The target is a winged helix-turn-helix transcriptional regulator from Eubacteriales. Its binding site spans a set of helices that mix hydrophobic and charged side chains, along with a strand and loops near the C-terminus.

Target sequence: MKKQTGDENEDFSDVQKRADNERIMSEYERIMSELNPNEKLIVEYLIKNKKIVNQEASSLTGLSPAQVRRVFVSLQQKQIIEAVGKSRGRFYQLAQSEL

The starting design was an 82-residue, three-helix minibinder: NNLTLKMEKQIDKITFLTLNILLSKDKKEKKQLVELAKEKIEELAEMIEKEPDDSEIVKFIKKRYKFFKKYVKELEKKLENQ

Predicted structure:
């Protein structure tokens, strides 16, 4: 007869939690490898500064304004950033849910 | 040099975990990601302790470390208040 105690249920729960964390981390590392260096710079900037405009991204990355627009489009397609405002008032921010 | 490269890669992991804490819509997932980010930040702290030199690259790594340590702790606090 193999009767499990609550301690063994908690041990199984801890093993399952560790396995879930390893799967999660592995999946995120795969996705992260798809971000190029310029995208990583912009993401870290946004985490710190909340907003970014084309000129700031151009200075940060060394890219032309046209190249920056393509990087913004790429990040938008990945649902990482969103545009706010119109024309000269346009800026980008992380596509956040409420925390 | 090799340790510095490892520290830069560790910061990439922390950045990505932090990004996904912010983007996730699942409170359980956010909590899991916060714990993972804290683990990776502690690992980075250990790497920094082992680096004997205080070059400009290492100084910049330390600034980024201090930012993420504080910021992830703030995110954890906000999450607990939901």
């Amino acid at each position: 007869m193999k009767k499990q105690t609550g301690d063994e249920n908690e041990d199984f729960s801890d093993v399952q939690k560790r396995a879930d964390n390893e799967r999660i981390m592995s999946e995120y590392e795969r996705i992260m490898s798809e971000l190029n260096p310029n995208e990583k710079l912009i993401v870290e900037y946004l985490i710190k500064n909340k907003k970014i405009v084309n000129q700031e991204a151009s200075s940060l990355t060394g890219l032309s304004p046209a190249q920056v627009r393509r990087v913004f489009v790429s990040l938008q397609q990945k649902q990482i950033i969103e545009a706010v405002g119109k024309s000269r008032g346009r800026f980008y921010q992380l596509a956040q849910s409420e925390l | 040099n090799n340790l510095t490269l490892k520290m830069e890669k560790q910061i990439d992991k922390i950045t990505f975990l932090t990004l996904n804490i912010l983007l996730s819509k699942d409170k359980k997932e956010k909590k899991q990601l916060v714990e993972l980010a804290k683990e990776k930040i502690e690992e980075l702290a250990e790497m920094i302790e082992k680096e004997p030199d205080d070059s400009e690259i290492v100084k910049f790594i330390k600034k980024r470390y201090k930012f993420f340590k504080k910021y992830v702790k703030e995110l954890e606090k906000k999450l607990e208040n939901q």

All structures and outcomes here are model predictions, plausible but never measured. Each variant was built on the current lead, and its changes were kept only if it became the new lead.

## Variant 1: S24D/F67W

With S24D/F67W, predicted association was strongly disfavored relative to the starting design. Binder Ser24 had made a backbone hydrogen bond with target Ser97, whereas Asp24 only grazed target Tyr28. Trp67 rested on target Ile47 and Lys48 just as Phe67 had, so the lost bond is the more visible suspect.

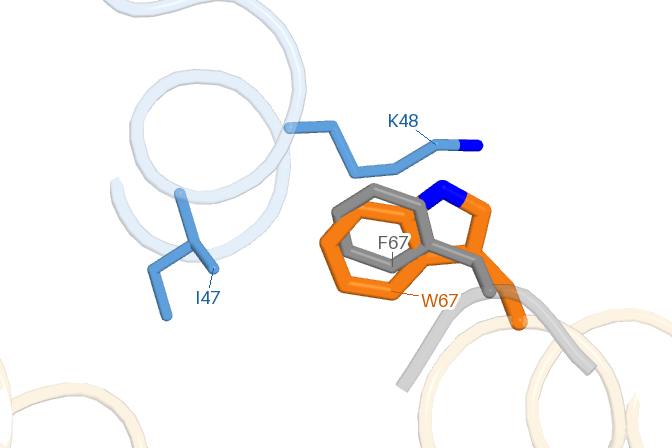
F67W beside target Ile47 and Lys48, with the old side chain gray, the new one orange and target residues blue. Each close-up shows one of several predicted models, with close polar atoms joined by dashes; the text counts only contacts that most of the models share.

## Variant 2: S24L/Q32Y

S24L/Q32Y was expected to lower affinity sharply. Binder Tyr32 gained hydrogen bonds to the target backbone at Lys17 and Asn21, but Leu24 gave up the bond with target Ser97. Binder Lys13 also lost its salt bridge to target Glu29, and binder Leu17 its packing against target Met25. The losses apparently outweighed the gains.

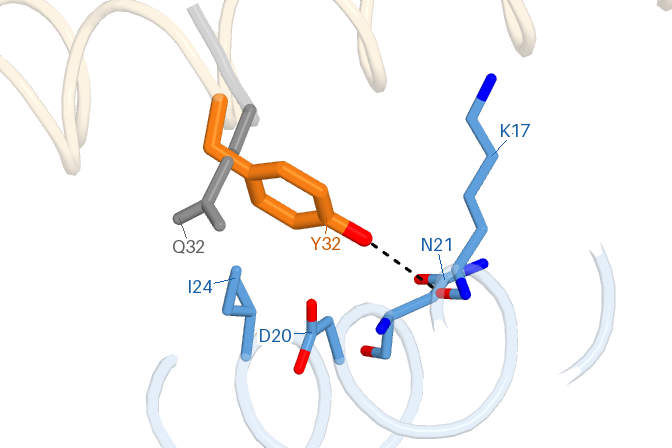
Q32Y with target Lys17, Asp20, Asn21 and Ile24.

## Variant 3: T15Y/F16M

The T15Y/F16M variant's modelled binding fell far short of the current lead, and no reliable complex emerged. Binder Thr15 had sat against target Glu44, where a bulky tyrosine may not fit, though the two changes were not separated.

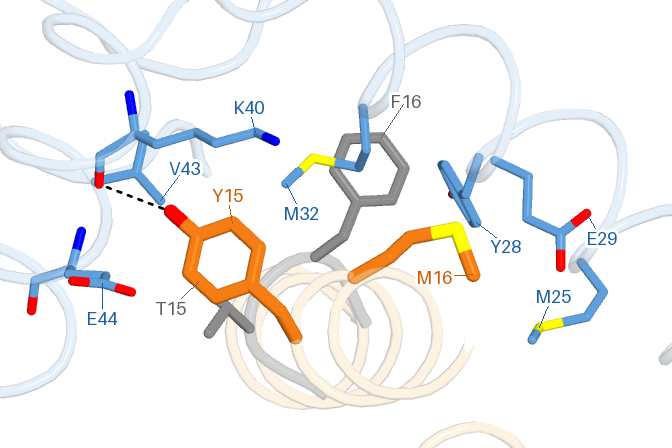
T15Y/F16M near target Tyr28, Met32, Val43 and Glu44.

## Variant 4: L23R/Y71N

Here L23R/Y71N lowered predicted binding. Binder Leu23 had nestled against target Ile80 and Ala95, and binder Tyr71 against target Ile47. Both polar replacements only skimmed those surfaces, suggesting that hydrophobic contact was lost for little return.

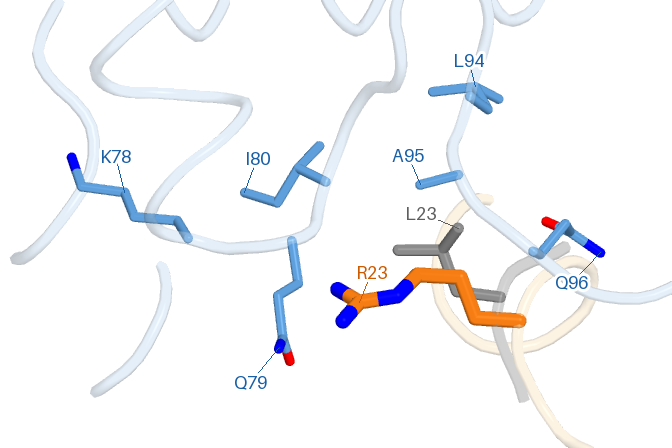
L23R near target Gln79, Ile80 and Ala95.

## Variant 5: F16M/Y71N

Introduced into the binder, F16M/Y71N conserved computed affinity and was not kept. Met16 held on to target Ile31, Met32 and Leu35 but not Tyr28, while Asn71 scarcely reached target Ile47. New packing of binder Gln32 and Leu36 against target Ile24 may have compensated.

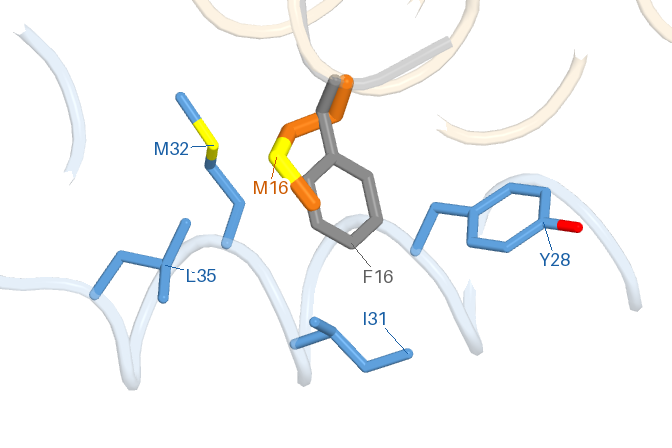
F16M with target Tyr28, Ile31, Met32 and Leu35.

## Variant 6: F16M/L17V

For the binder carrying F16M/L17V, predicted association was favored, making it the current lead. Met16 lay against target Met32 and Leu35, and Val17 kept the contact with target Met25. Binder Glu39 gained a hydrogen bond to target Asn21 and binder Leu79 met target Leu99, although binder Lys13 lost its salt bridge. Slimmer side chains may have let the helices settle differently.

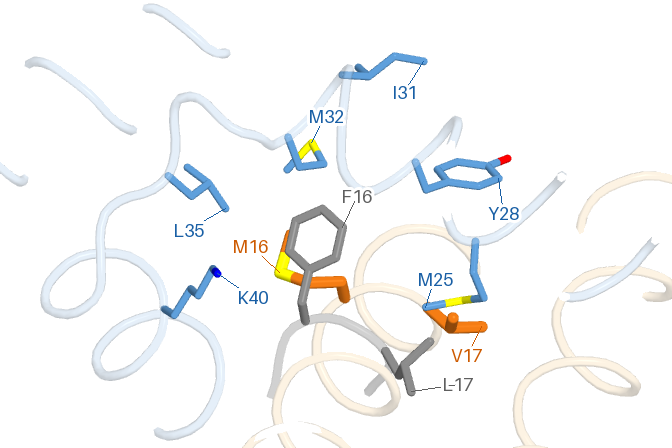
F16M/L17V with target Met25, Tyr28, Met32 and Leu35.

## Variant 7: N20E/L75R

N20E/L75R was expected to cut affinity severely, and the binder could not be placed with confidence. Its Asn20 had touched target Tyr28, and its Leu75 target Leu99. Putting charges against these largely nonpolar groups was probably costly.

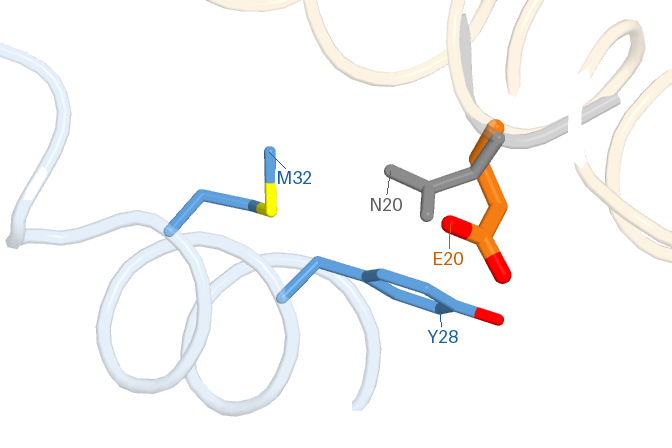
N20E laid onto the earlier design's pose, near target Tyr28 and Met32.

## Variant 8: I11W/E39H

The I11W/E39H variant badly underperformed the current lead in predicted binding. Trp11 hydrogen-bonded to target Glu44, but His39 dropped the bond to target Asn21. The binder's third helix also lost contacts with target Glu44, Ile47 and Lys50, perhaps displaced by the large indole.

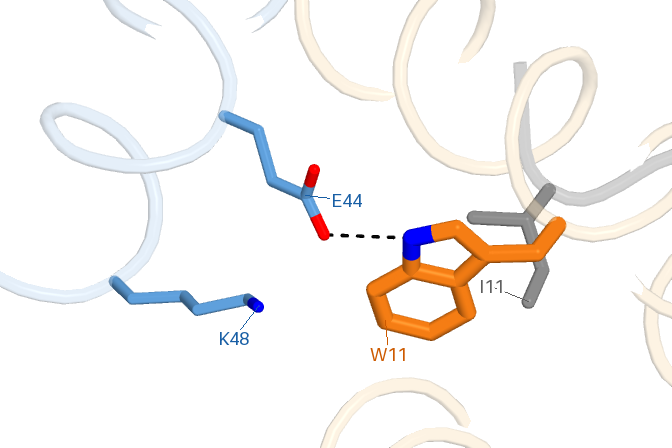
I11W with target Glu44 and Lys48.

## Variant 9: K13M/M16W

Here K13M/M16W greatly lowered modelled binding. Met13 still touched target Met25, and Trp16 added target Tyr28 and Ile31 to its partners. Binder Glu29 lost its hydrogen bond to target Tyr28, but the contacts hardly explain so large a drop.

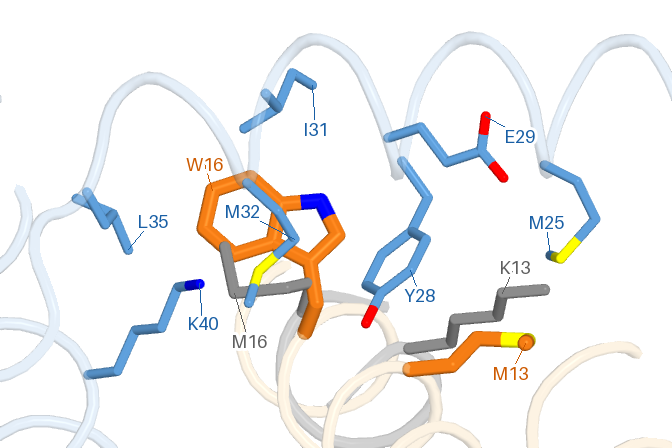
K13M/M16W with target Met25, Tyr28, Ile31 and Met32.

## Variant 10: L36K

L36K severely compromised predicted affinity, leaving no dependable binding arrangement. Binder Leu36 had lain against target Asn21, Ile24 and Met25. That mostly greasy patch probably cannot repay the cost of burying a charged lysine.

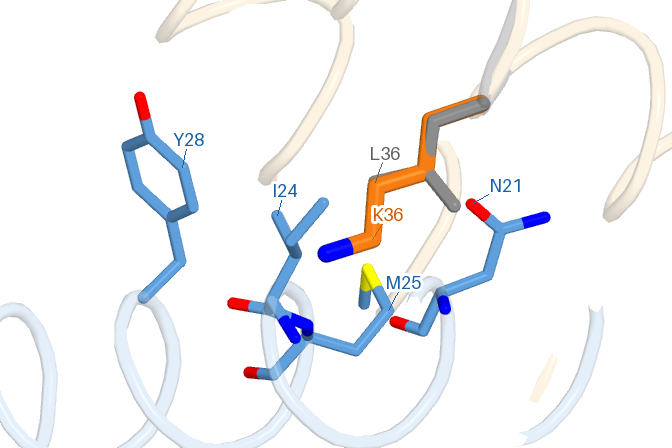
L36K laid onto the earlier design's pose, near target Asn21, Ile24 and Met25.

## Variant 11: L23R

With L23R alone, computed association was disfavored relative to the current lead. Arg23 traded packing against target Ile80 for a hydrogen bond to the backbone of target Gln79. Binder Glu29 and Glu39 lost their bonds to target Tyr28 and Asn21, and one new bond seems not to have covered the cost.

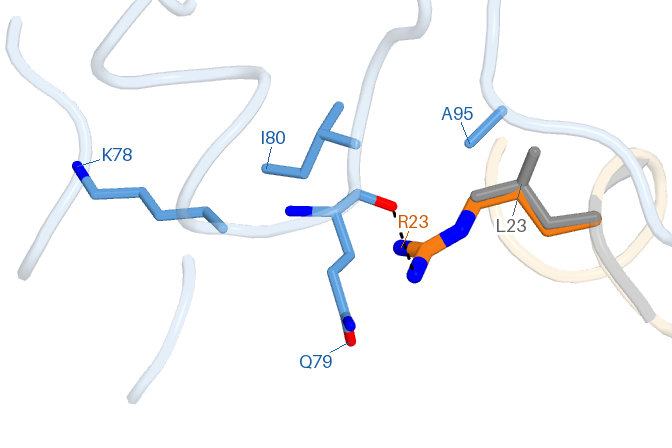
L23R near target Gln79 and Ile80, with the old binder laid onto the new pose.

## Variant 12: T15I

T15I was expected to leave affinity intact and was not carried forward. Both branched side chains leaned on target Glu44, suggesting that the threonine hydroxyl was dispensable.

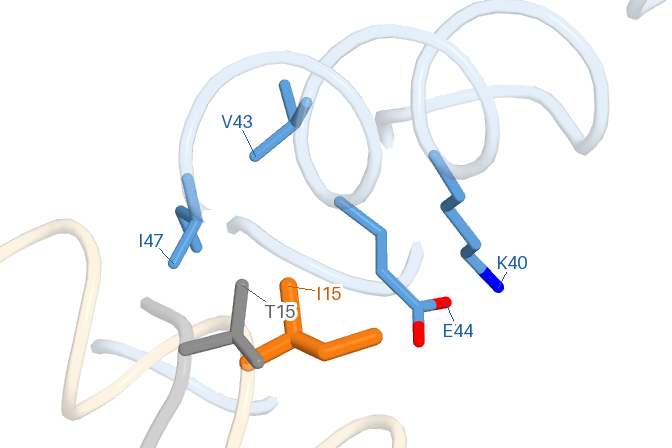
T15I with target Lys40, Val43, Glu44 and Ile47.

## Variant 13: I11L

The I11L variant's predicted binding paralleled that of the current lead, which stayed in place. Binder Ile11 had only brushed target Glu44 and Leu11 made no lasting contact, as befits a position at the rim.

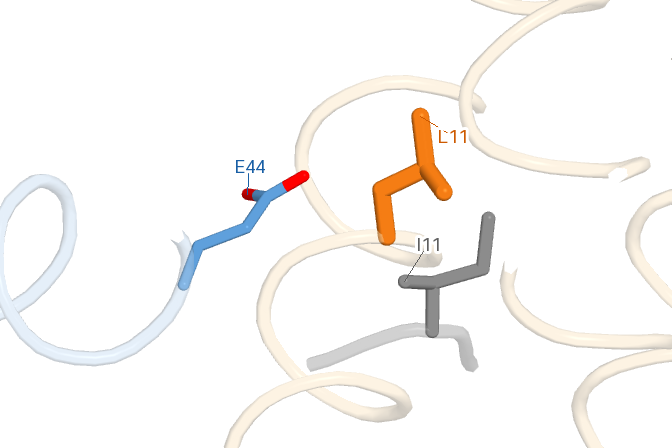
I11L near target Glu44.

## Variant 14: M16L

Here M16L kept modelled binding steady, so Met16 stayed. Leucine reached the same target residues, Met32 and Leu35, and either medium-sized hydrophobic side chain seemed to serve.

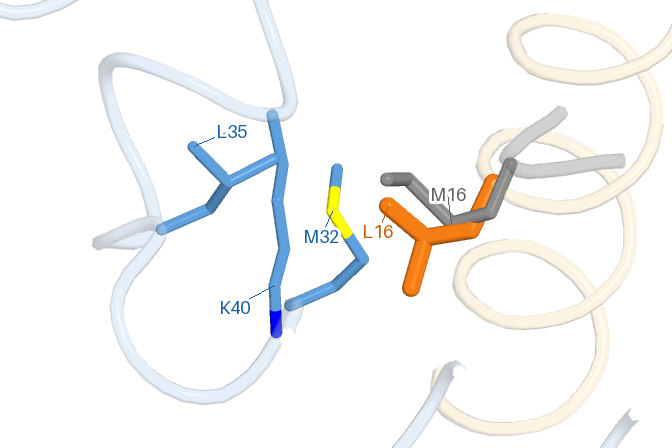
M16L with target Met32, Leu35 and Lys40.

## Variant 15: L23R/E29F

Introduced together, L23R/E29F improved predicted affinity and became the current lead. Phe29 exchanged a hydrogen bond to target Tyr28 for packing against target Ile24 and Leu99. Arg23 now hydrogen-bonded to the target backbone at Gln79 and Ala95, lay along target Leu94, and paired its own backbone with that of target Ser97.

Since L23R alone had been a setback, adding E29F made the difference, possibly by steadying the target's tail beside the arginine. E29F was never tried by itself.

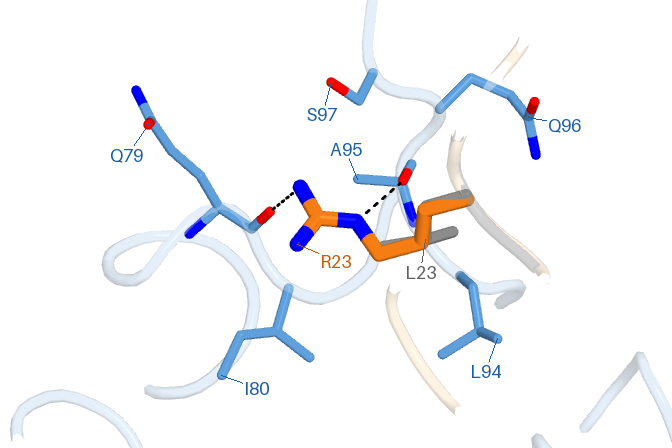
L23R near target Gln79, Leu94, Ala95 and Ser97, with the old binder laid onto the new pose.

## Variant 16: R23F/S24N

For the binder carrying R23F/S24N, predicted association was heavily disfavored, with no convincing complex. Phenylalanine cannot supply arginine's side-chain hydrogen bonds, and Asn24 may have disturbed the bond from binder Ser24 to the backbone of target Leu99.

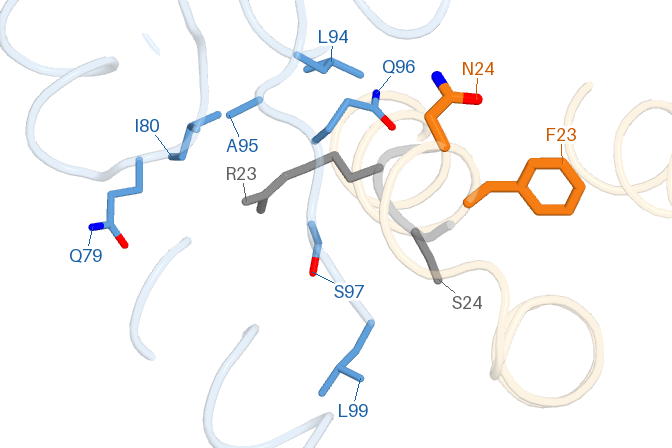
R23F/S24N laid onto the earlier design's pose, near target Gln79, Ala95, Ser97 and Leu99.

## Variant 17: R64A/F68Q

R64A/F68Q was expected to weaken affinity drastically, and the binder's placement became uncertain. Binder Arg64 had formed a salt bridge with target Glu44, which binder Phe68 touched only lightly. Losing the bridge is a plausible cause, though Phe68 may also have supported the binder's fold.

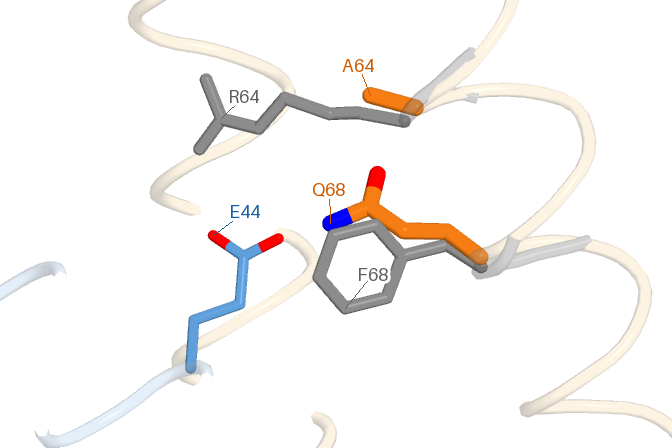
R64A/F68Q laid onto the earlier design's pose, near target Glu44.

## Variant 18: D12W/F67Q

The D12W/F67Q variant's computed binding trailed far behind the current lead. Trp12 spread over target Met32, Lys40 and Glu44 but forfeited the salt bridge to that lysine. Gln67 largely lost the packing against target Ile47 and Lys48. Either loss could be responsible.

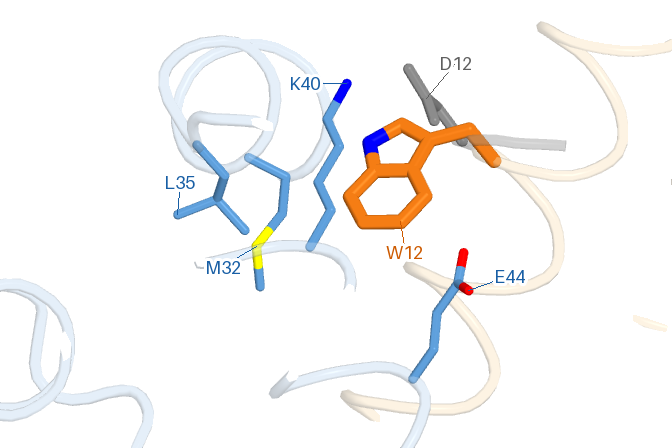
D12W with target Met32, Leu35, Lys40 and Glu44.

## Variant 19: Y71R

Here Y71R raised predicted binding and took the lead. Arg71 kept tyrosine's hydrogen bond to the backbone of target Ile47, while binder Phe68 took over the packing against that residue. A flexible donor may have left more room for the neighboring ring.

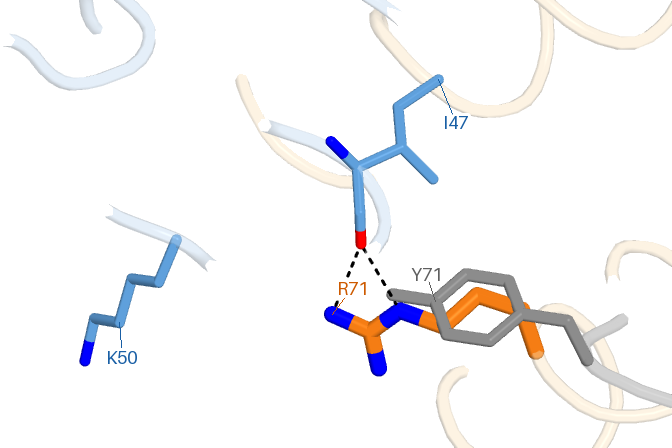
Y71R with target Ile47 and Lys50.

## What the target wants

The best design carried F16M/L17V/L23R/E29F/Y71R and was predicted to bind far better than the start, with a confidently modelled interface.

Final sequence: NNLTLKMEKQIDKITMVTLNILRSKDKKFKKQLVELAKEKIEELAEMIEKEPDDSEIVKFIKKRYKFFKKRVKELEKKLENQ

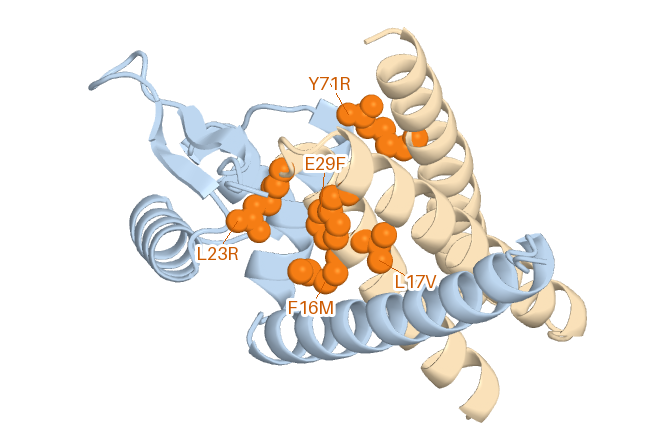
The final complex, with the target pale blue, the binder pale orange and side chains that differ from the start as orange spheres.

The predictions favor a hydrophobic center. That means methionine or leucine at binder position 16 against target Met32, valine at 17 against target Met25 and Tyr28, and leucine at 36 against target Asn21 and Met25.

On one flank, they favor keeping the salt bridges from binder Asp12 and Arg64 to target Lys40 and Glu44, with binder Phe67 and Phe68 covering target Ile47, although these positions were only changed in pairs. Arginine at binder position 71 suits the backbone of that same isoleucine. On the other flank, they favor binder Arg23 and Ser24 bonding to the backbone of the target's loops, with the arginine accompanied by binder Phe29 against target Ile24 and Leu99.

The predictions argue against lysine at binder position 36 and against Arg23 without Phe29. Less certainly, since the evidence comes from paired changes, they also discourage replacing binder Ser24, adding charge at 20 or 75, and placing bulky rings such as tryptophan at 11, 12 or 16 or tyrosine at 15.